# Mutating a nanobody against a Bradyrhizobium nuclease-related domain protein

The target was a nuclease-related domain-containing protein from Bradyrhizobium, possibly a single domain of the full protein.

Target sequence: MAILIPSLGFARFDSRGELRLAERLKDFLEENAVVWHNLPVGPRNRHPDFIIIHPANGLLVLEVKDWRLETIVSADKTKVELLTSRGVVRESNPLEQARKYTFEVVRTLERDGQLLFPPGHRLAGRSIVPFGFGSVFTNITRKQFDQTDLKEVFSGHLCLFKDEMTEGADPEEFRSKLWRMVHPRLEEPLSMPQFDRLRALLFRRFGYDRLPCLWTMRLAPILRIGRSRSWTFIRSSSRAAWARGIASFAASPDRARP

The binder was a nanobody (VHH) of 121 residues, numbered sequentially here, as is the target.

Starting binder sequence: QVQLQESGGGLVQAGGSLRLSCAASGRAPNASIFGWFRQAPGTEREFVAAILRLTGATYYADSVKGRFTISIDKAKNTVYLQMNSLKPEDTAVYYCAAVDVNTPSGPTTYWGQGTQVTVSS

Co-folded model of the target and the binder:
Amino acid sequence: MAILIPSLGFARFDSRGELRLAERLKDFLEENAVVWHNLPVGPRNRHPDFIIIHPANGLLVLEVKDWRLETIVSADKTKVELLTSRGVVRESNPLEQARKYTFEVVRTLERDGQLLFPPGHRLAGRSIVPFGFGSVFTNITRKQFDQTDLKEVFSGHLCLFKDEMTEGADPEEFRSKLWRMVHPRLEEPLSMPQFDRLRALLFRRFGYDRLPCLWTMRLAPILRIGRSRSWTFIRSSSRAAWARGIASFAASPDRARP
Amino acid sequence: QVQLQESGGGLVQAGGSLRLSCAASGRAPNASIFGWFRQAPGTEREFVAAILRLTGATYYADSVKGRFTISIDKAKNTVYLQMNSLKPEDTAVYYCAAVDVNTPSGPTTYWGQGTQVTVSS
């Protein structure tokens, strides 16, 4: 089991799919893996859904989407357009978002000299920590994805799908699919001091703004459990809502009268 | 630049079949949603069917489910409506529609000129 921060009893999840992924990450990842949920990164305090570290496999950033195949109207490298009961809404491409978060983390690591290749190495001054990113689609199967043109926008090897994160999924296949998103740099695992440094950097530099110091051993168990309003994206996946949305676009009044 | 041209309409007996075609050109092949609407005399234009270009997902009005099938041939930029088990109530002018969601001013709908379908008793 991996270490999940915050633990499942204290975490808030925007969707059932995000919760399900958190459970699979905890249960299926290696014991020496550490998983942060909603760790703020960069100067704008952006919140990747998950950041995962492992001493041998490196750093992985994941963005989770609960989109259904029938909601995705268009997609390119920067954006995805979704059909909702409110009409078409635009969201950022989750792979591009995960990529941006990953480079924010890596740039911060590279400003701290403790985890760099030494002078004289061909990668001198670069992070010794391998890194990668991916997107998780909790309501789309890999078979469904492969049968659509989504594969022209999203590289399938950077994606994890609904059927690959079930309770009955093979943990080794799950790990393999996640860690293939990271380009290897290390011949050997990070040492315990190097890995502890990586953990400390992530906690110290990016810590949770509303709950400072809660992730130290002294303060981590104390979260105030408040009533949380769910104002995350509400799926409008009913067929009636879909029909109304499409009818609204095609029934433009300016074109109804010759 | 007109972008949609319907064909395949005509007269058919109740219980018969017709296949409507809609050829897309100009900017219309870049549309994200293709659909069919129909309008009988004295009524408002009503939704019949739609297909999402990217995923192939389809939608149907309740009155046509199980009888009509929308499809797309991306290579020919052509949308089809296969209409089976036709009823006199299906008599209308059928319009092809395309929605491009990626325009600077927001979603834009393009319409064809329509094709008459008449189902006799």

The site combined a helix-to-strand stretch around target Glu70, Val73 and Ser74, a neighboring helix bearing Asp149 and Leu150, and a largely nonpolar helical surface including Trp242, Ile246 and Phe249. The starting binder met it with all three complementarity-determining regions (CDRs) and part of its framework. All structures and outcomes were computed, and none was confirmed by experiment. Each round mutated one binder residue in the best design so far and compared the result with that design.

## 1. Leu54Gln

Leu54Gln, in CDR2, was predicted to leave binding about the same and was not kept. The leucine had packed against target Ser74, Ala75, Asp149 and Leu150. Glutamine retained only the Ser74 packing but added a hydrogen bond to the Ala75 backbone, which may have offset the loss. The backbone-to-backbone hydrogen bond with target Asp149 persisted.

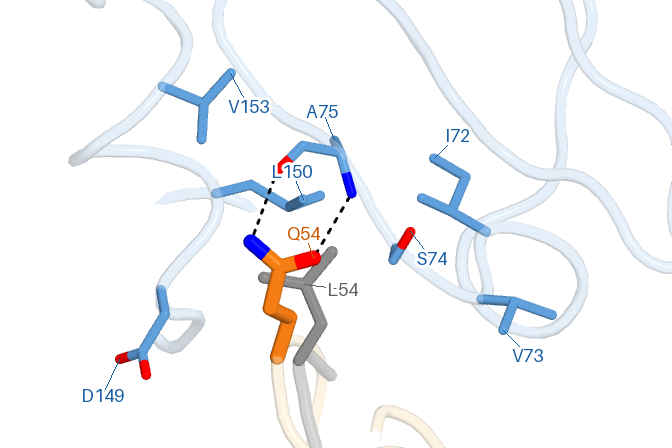
Leu54Gln beside target Ser74, Ala75, Asp149 and Leu150, with the old side chain gray, the new one orange and target residues blue. The close-ups each come from a single predicted structure, whose polar contacts are dashed; only those that persist from model to model count as bonds in the text.

## 2. Leu52Gln

The CDR2 mutation Leu52Gln was predicted to diminish binding sharply and was discarded. Leucine had rested against target Glu70, whereas the glutamine variant could not be placed on the target with confidence. A polar amide may be costly where a nonpolar side chain had packed, but no reliable structure was available to support this.

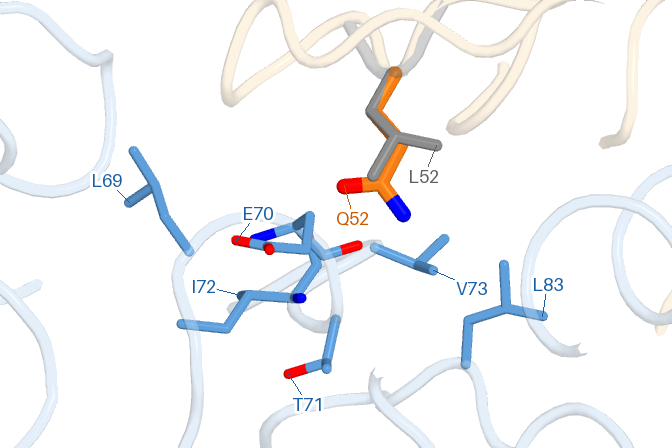
Leu52Gln, with the variant laid onto the earlier design's pose, near target Leu69, Glu70 and Val73.

## 3. Val99Thr

With Val99Thr in CDR3, predicted binding was essentially unchanged, and valine stayed. The similarly shaped but more polar threonine gave up valine's packing on target Phe249. Elsewhere, binder Asp62 formed a salt bridge with target Arg239, and binder Phe47 traded contact with target Ala247 for Ala243. Either the Phe249 contact contributed little or these changes compensated.

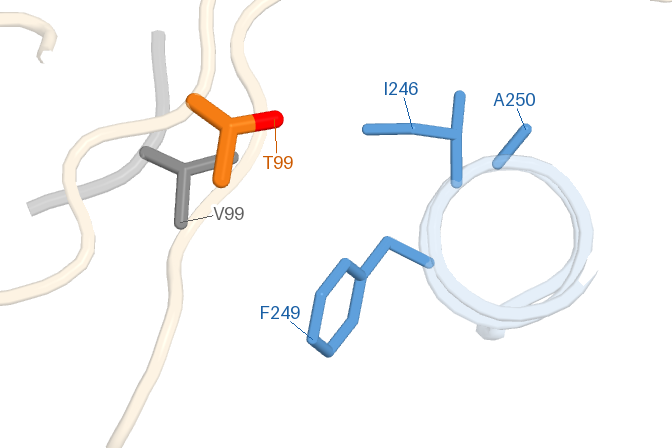
Val99Thr near target Ile246, Phe249 and Ala250.

## 4. Asn102Gln

Asn102Gln, also in CDR3, made no appreciable difference to predicted binding and was set aside. Asparagine only grazed target Ser74, Lys79, Glu81 and Arg90. The longer glutamine brushed Asp76 as well, but neither neutral amide engaged this highly charged patch firmly.

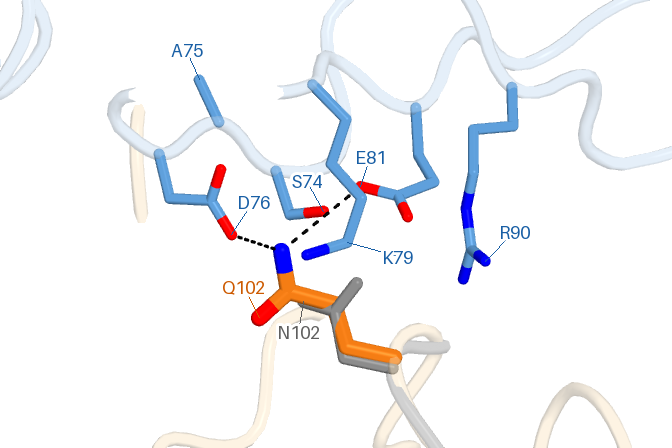
Asn102Gln among target Ser74, Asp76, Lys79, Glu81 and Arg90.

## 5. Tyr110Glu

Predicted binding held level with the CDR3 mutation Tyr110Glu, which was not adopted. Tyrosine had only skimmed target Arg255, and glutamate formed no lasting contact despite its complementary charge. Binder Trp111 also left Arg255, while binder Leu52 gained packing on target Val73. Position 110 appeared to lie at the margin of the interface.

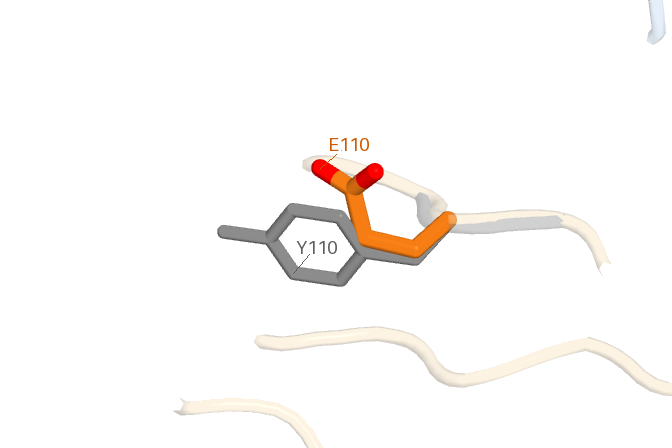
Tyr110Glu, with the old binder laid onto the new pose and no target residue close enough to be drawn.

## 6. Tyr59Lys

Tyr59Lys, in CDR2, was predicted to boost binding and became the best design so far. Tyrosine had hydrogen-bonded to the backbone of target Glu70 and packed against Glu70, Trp242 and Ile246. Lysine made no stable contact in this model, so its own interactions did not explain the gain.

The pose shifted, however. Binder Ser32 gained a hydrogen bond to the target Val73 backbone and binder Leu52 packed on Val73, while binder Phe47 and Trp111 lost contact with target Ala247 and Arg255, respectively. Removing the rigid ring may have let the nanobody settle more favorably.

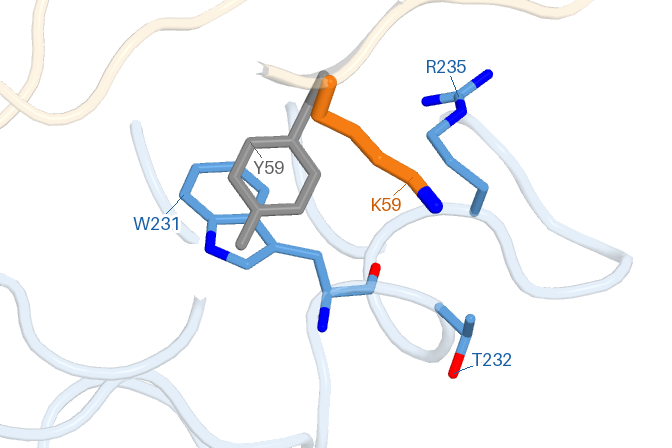
Tyr59Lys, with the old binder laid onto the new pose, near target Trp231, Thr232 and Arg235.

## 7. Asn102Arg

Introducing Asn102Arg into CDR3 was predicted to boost binding, and the mutation was carried forward alongside Lys59. Where asparagine had made only glancing contact, arginine hydrogen-bonded to target Ser74, packed against Asp76 and Glu81, and formed salt bridges with both. Its long reach and positive guanidinium group suit these acidic residues, apparently enough to outweigh the like charge of nearby target Arg90. The pose shifted again, with binder Ala50 gaining contact with target Ile246 and binder Ser32 losing its hydrogen bond.

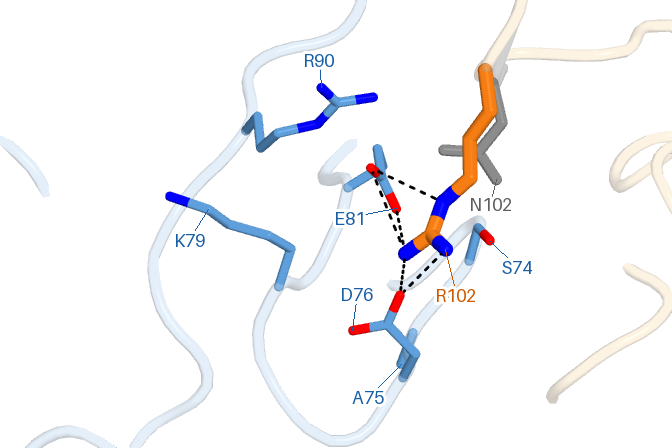
Asn102Arg among target Ser74, Asp76, Glu81 and Arg90.

## 8. Arg102Pro

Arg102Pro was predicted to diminish binding greatly, so arginine was retained. Proline lost the salt bridges and hydrogen bond and merely brushed target Ser74, Glu81 and Arg90. Binder Ile33 also lost its packing on target Phe249, as did binder Pro107 on target Val88. Proline has neither charge nor reach, and its ring may also have constrained the loop.

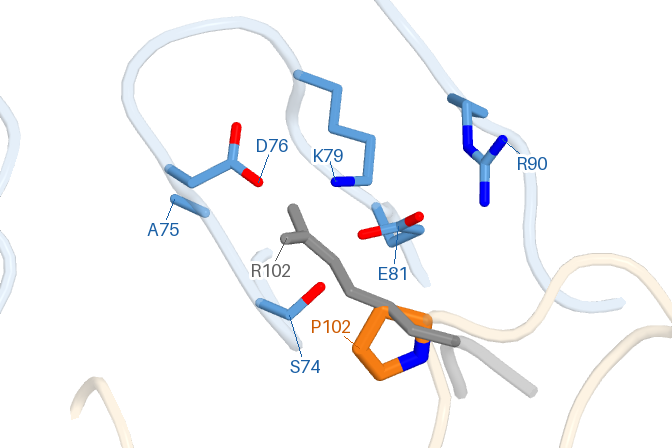
Arg102Pro near target Ser74, Asp76, Glu81 and Arg90.

## 9. Ile33Arg

In CDR1, Ile33Arg caused a large drop in predicted binding and was rejected. Isoleucine had packed against target Val73, Ile246 and Phe249, linking the strand to the nonpolar helix. The arginine variant yielded no trustworthy pose. A long, charged side chain probably fitted poorly among these hydrophobic residues.

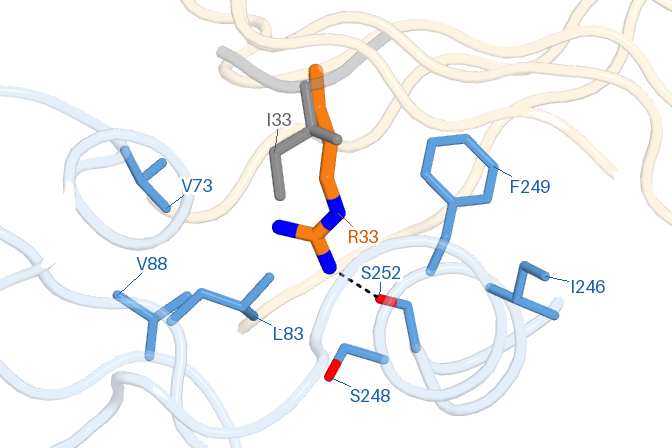
Ile33Arg near target Val73, Val88, Ile246 and Phe249.

## 10. Val101Ile

The CDR3 mutation Val101Ile was predicted to diminish binding, and valine remained. Both side chains packed on target Val73, Glu81 and Val88, and the isoleucine backbone added a hydrogen bond to target Arg90. However, binder Pro107 lost its contact with Val88. The extra carbon may have disturbed the loop's fit, although the contacts gave no clear explanation.

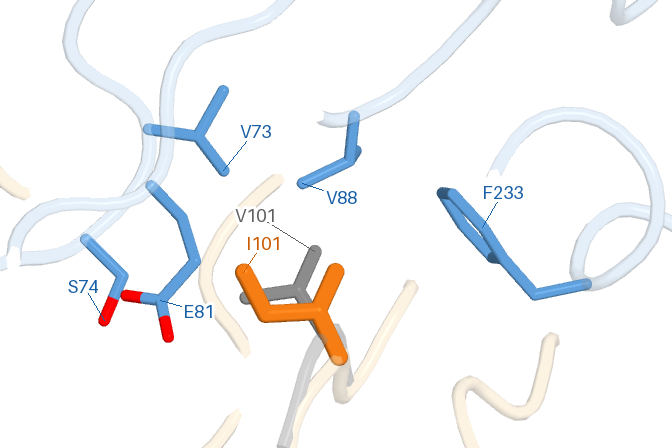
Val101Ile, with the old binder laid onto the new pose, beside target Val73, Glu81 and Val88.

## 11. Arg102Met

Predicted binding fell steeply with Arg102Met, which was discarded. In a shifted pose, methionine packed on target Lys79 and Glu81 but could reproduce neither the salt bridges to Asp76 and Glu81 nor the hydrogen bond to Ser74. Length and flexibility without charge thus appeared insufficient.

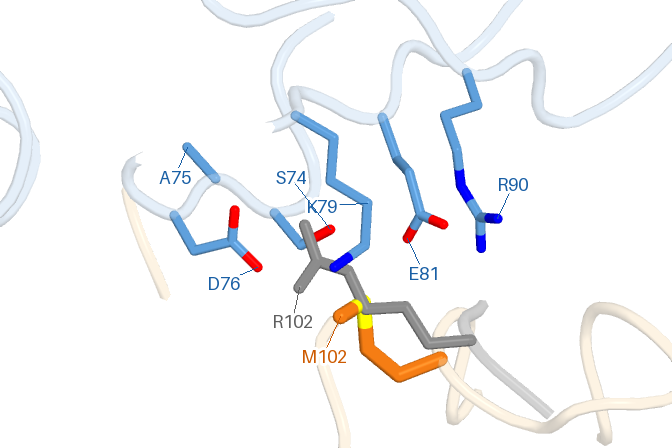
Arg102Met among target Ser74, Asp76, Lys79 and Glu81.

## 12. Arg102Tyr

Arg102Tyr was predicted to diminish binding markedly and was not kept. Tyrosine preserved a hydrogen bond to target Ser74 and packed on Ser74, Lys79 and Glu81, but the salt bridges disappeared and the pose moved. Together with the amides, proline and methionine, this pointed to charge pairing as the likely source of arginine's advantage.

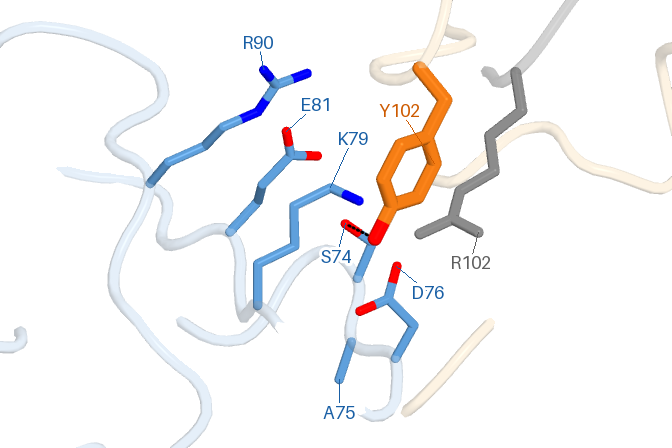
Arg102Tyr among target Ser74, Asp76, Lys79 and Glu81.

## 13. Leu54Arg

For Leu54Arg in CDR2, the prediction was a large loss of binding, and leucine stayed. Arginine formed a salt bridge with target Glu152 and hydrogen bonds to the Ala75 and Asp149 backbones, but it gave up all of leucine's packing. Neighboring binder Thr55 also lost its hydrogen bond to the target Leu69 backbone. Since neutral glutamine had been tolerated earlier, the problem was probably arginine's size or charge rather than polarity alone.

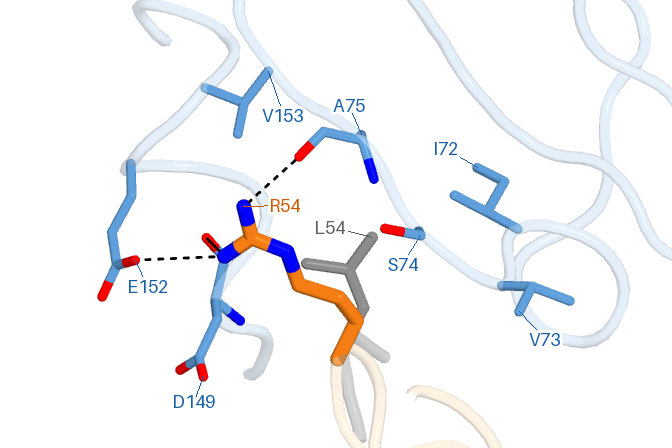
Leu54Arg near target Ser74, Ala75, Asp149 and Glu152.

## 14. Thr58Glu

Thr58Glu, in CDR2, had little effect on predicted binding and was not carried forward. Threonine had lain at the fringe of target Trp242, and glutamate found no steady partner. With so little contact to lose, the position apparently tolerated a negative charge without benefiting from it.

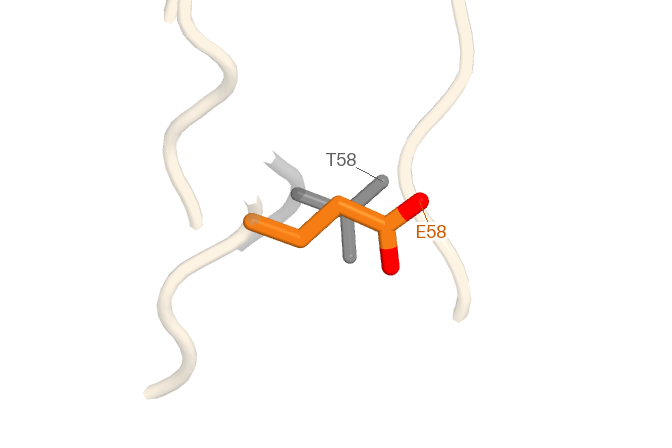
Thr58Glu, with no target residue close enough to be drawn.

## 15. Leu52Val

Leu52Val was predicted to diminish binding and was dropped. By this stage, the CDR2 leucine packed on target Glu70, Val73 and Trp242, of which the shorter valine reached only Val73. Binder Thr55 gained contact with target Thr148 but lost its hydrogen bond to the Leu69 backbone. Taken with the glutamine result, this suggested that position 52 needed both leucine's reach and its nonpolar character.

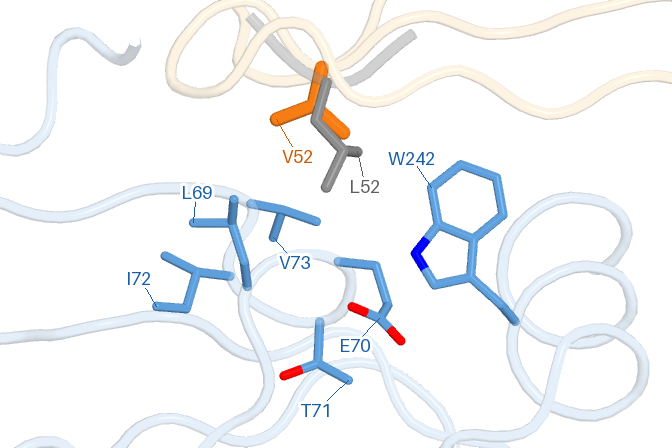
Leu52Val beside target Glu70, Val73 and Trp242.

## 16. Thr109Asp

The CDR3 mutation Thr109Asp lowered predicted binding and was not retained. Threonine had by now only a marginal contact with target Phe249, and aspartate had an equally marginal one with Trp242. The pose shifted, separating binder Ile33, Phe37 and Phe47 from target Phe249, Ala250 and Ile246, respectively. Ile33 and Phe37 moved onto target Trp242, with Phe37 also meeting Ala241. A carboxylate beside this nonpolar helix may have favored the poorer arrangement.

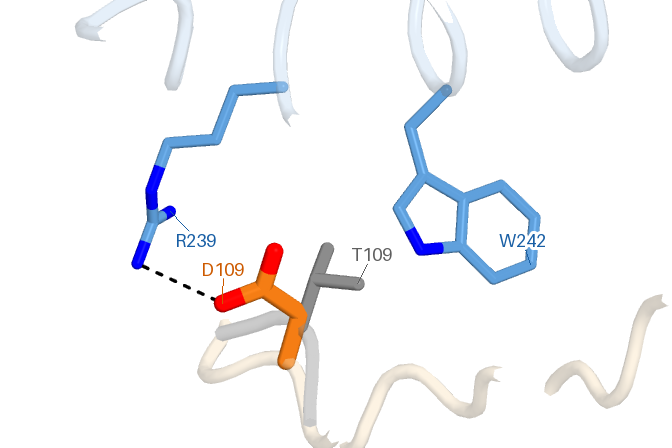
Thr109Asp, with the old binder laid onto the new pose, near target Arg239 and Trp242.

## 17. Thr55Ser

Thr55Ser, in CDR2, was predicted to diminish binding, so threonine was kept. It had hydrogen-bonded to the target Leu69 backbone and packed on Leu69 and Leu150. Serine retained only the Leu69 packing, despite also carrying a hydroxyl. Threonine's methyl group probably both filled the space between the leucines and helped orient the hydroxyl.

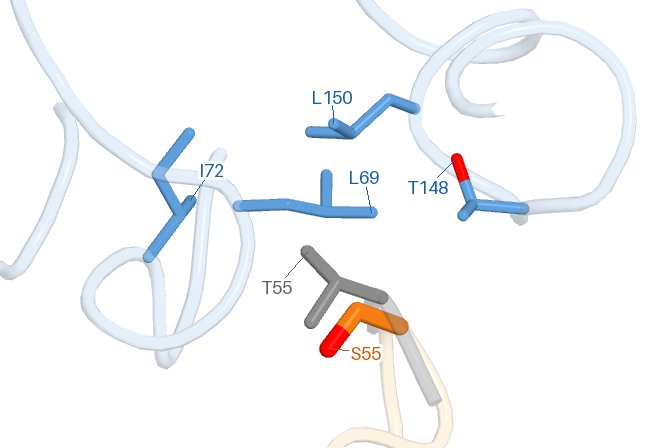
Thr55Ser near target Leu69, Thr148 and Leu150.

## The best design and what the predictions favor

The best design overall carried Tyr59Lys and Asn102Arg. It was predicted to bind far better than the starting nanobody, although its modelled interface was only moderately confident.

Final binder sequence: QVQLQESGGGLVQAGGSLRLSCAASGRAPNASIFGWFRQAPGTEREFVAAILRLTGATKYADSVKGRFTISIDKAKNTVYLQMNSLKPEDTAVYYCAAVDVRTPSGPTTYWGQGTQVTVSS

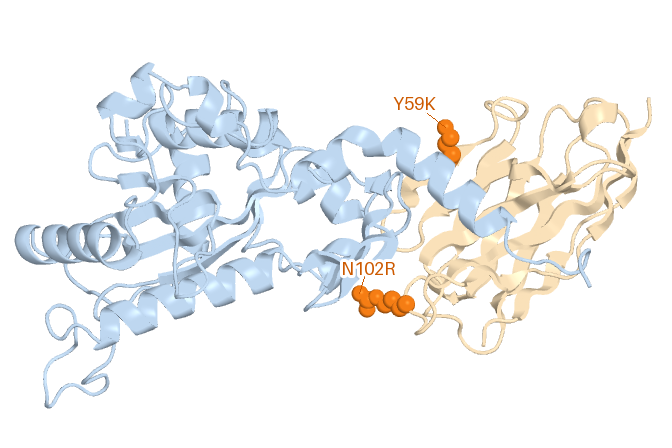
The final complex, with the target pale blue, the binder pale orange and the side chains at Lys59 and Arg102 shown as orange spheres.

The predictions favored a nonpolar center flanked by specific polar contacts. Binder Ile33 spanned target Val73, Ile246 and Phe249, while binder Leu52 covered target Glu70, Val73 and Trp242. Both appeared to need hydrophobic side chains, with full leucine length at 52. Binder Val101 suited target Val73 and Val88 better than the larger isoleucine did.

At the flanks, the clearest preference was for arginine at binder position 102, paired with target Asp76 and Glu81. Near target Leu69, Asp149 and Leu150, the models favored threonine at binder position 55 and accepted a neutral, medium-sized side chain at 54. At binder position 59, lysine was preferred to tyrosine and lay against target Trp242 in the final model, though the benefit may have been indirect. Binder positions 58, 99 and 110 tolerated the mutations tried.

The predictions argued against uncharged replacements for binder Arg102, arginine at 33 or 54, glutamine at 52, aspartate at 109, and shortening Leu52 or Thr55. A new salt bridge accompanied a predicted gain where the old side chain had done little, but not where it displaced established packing.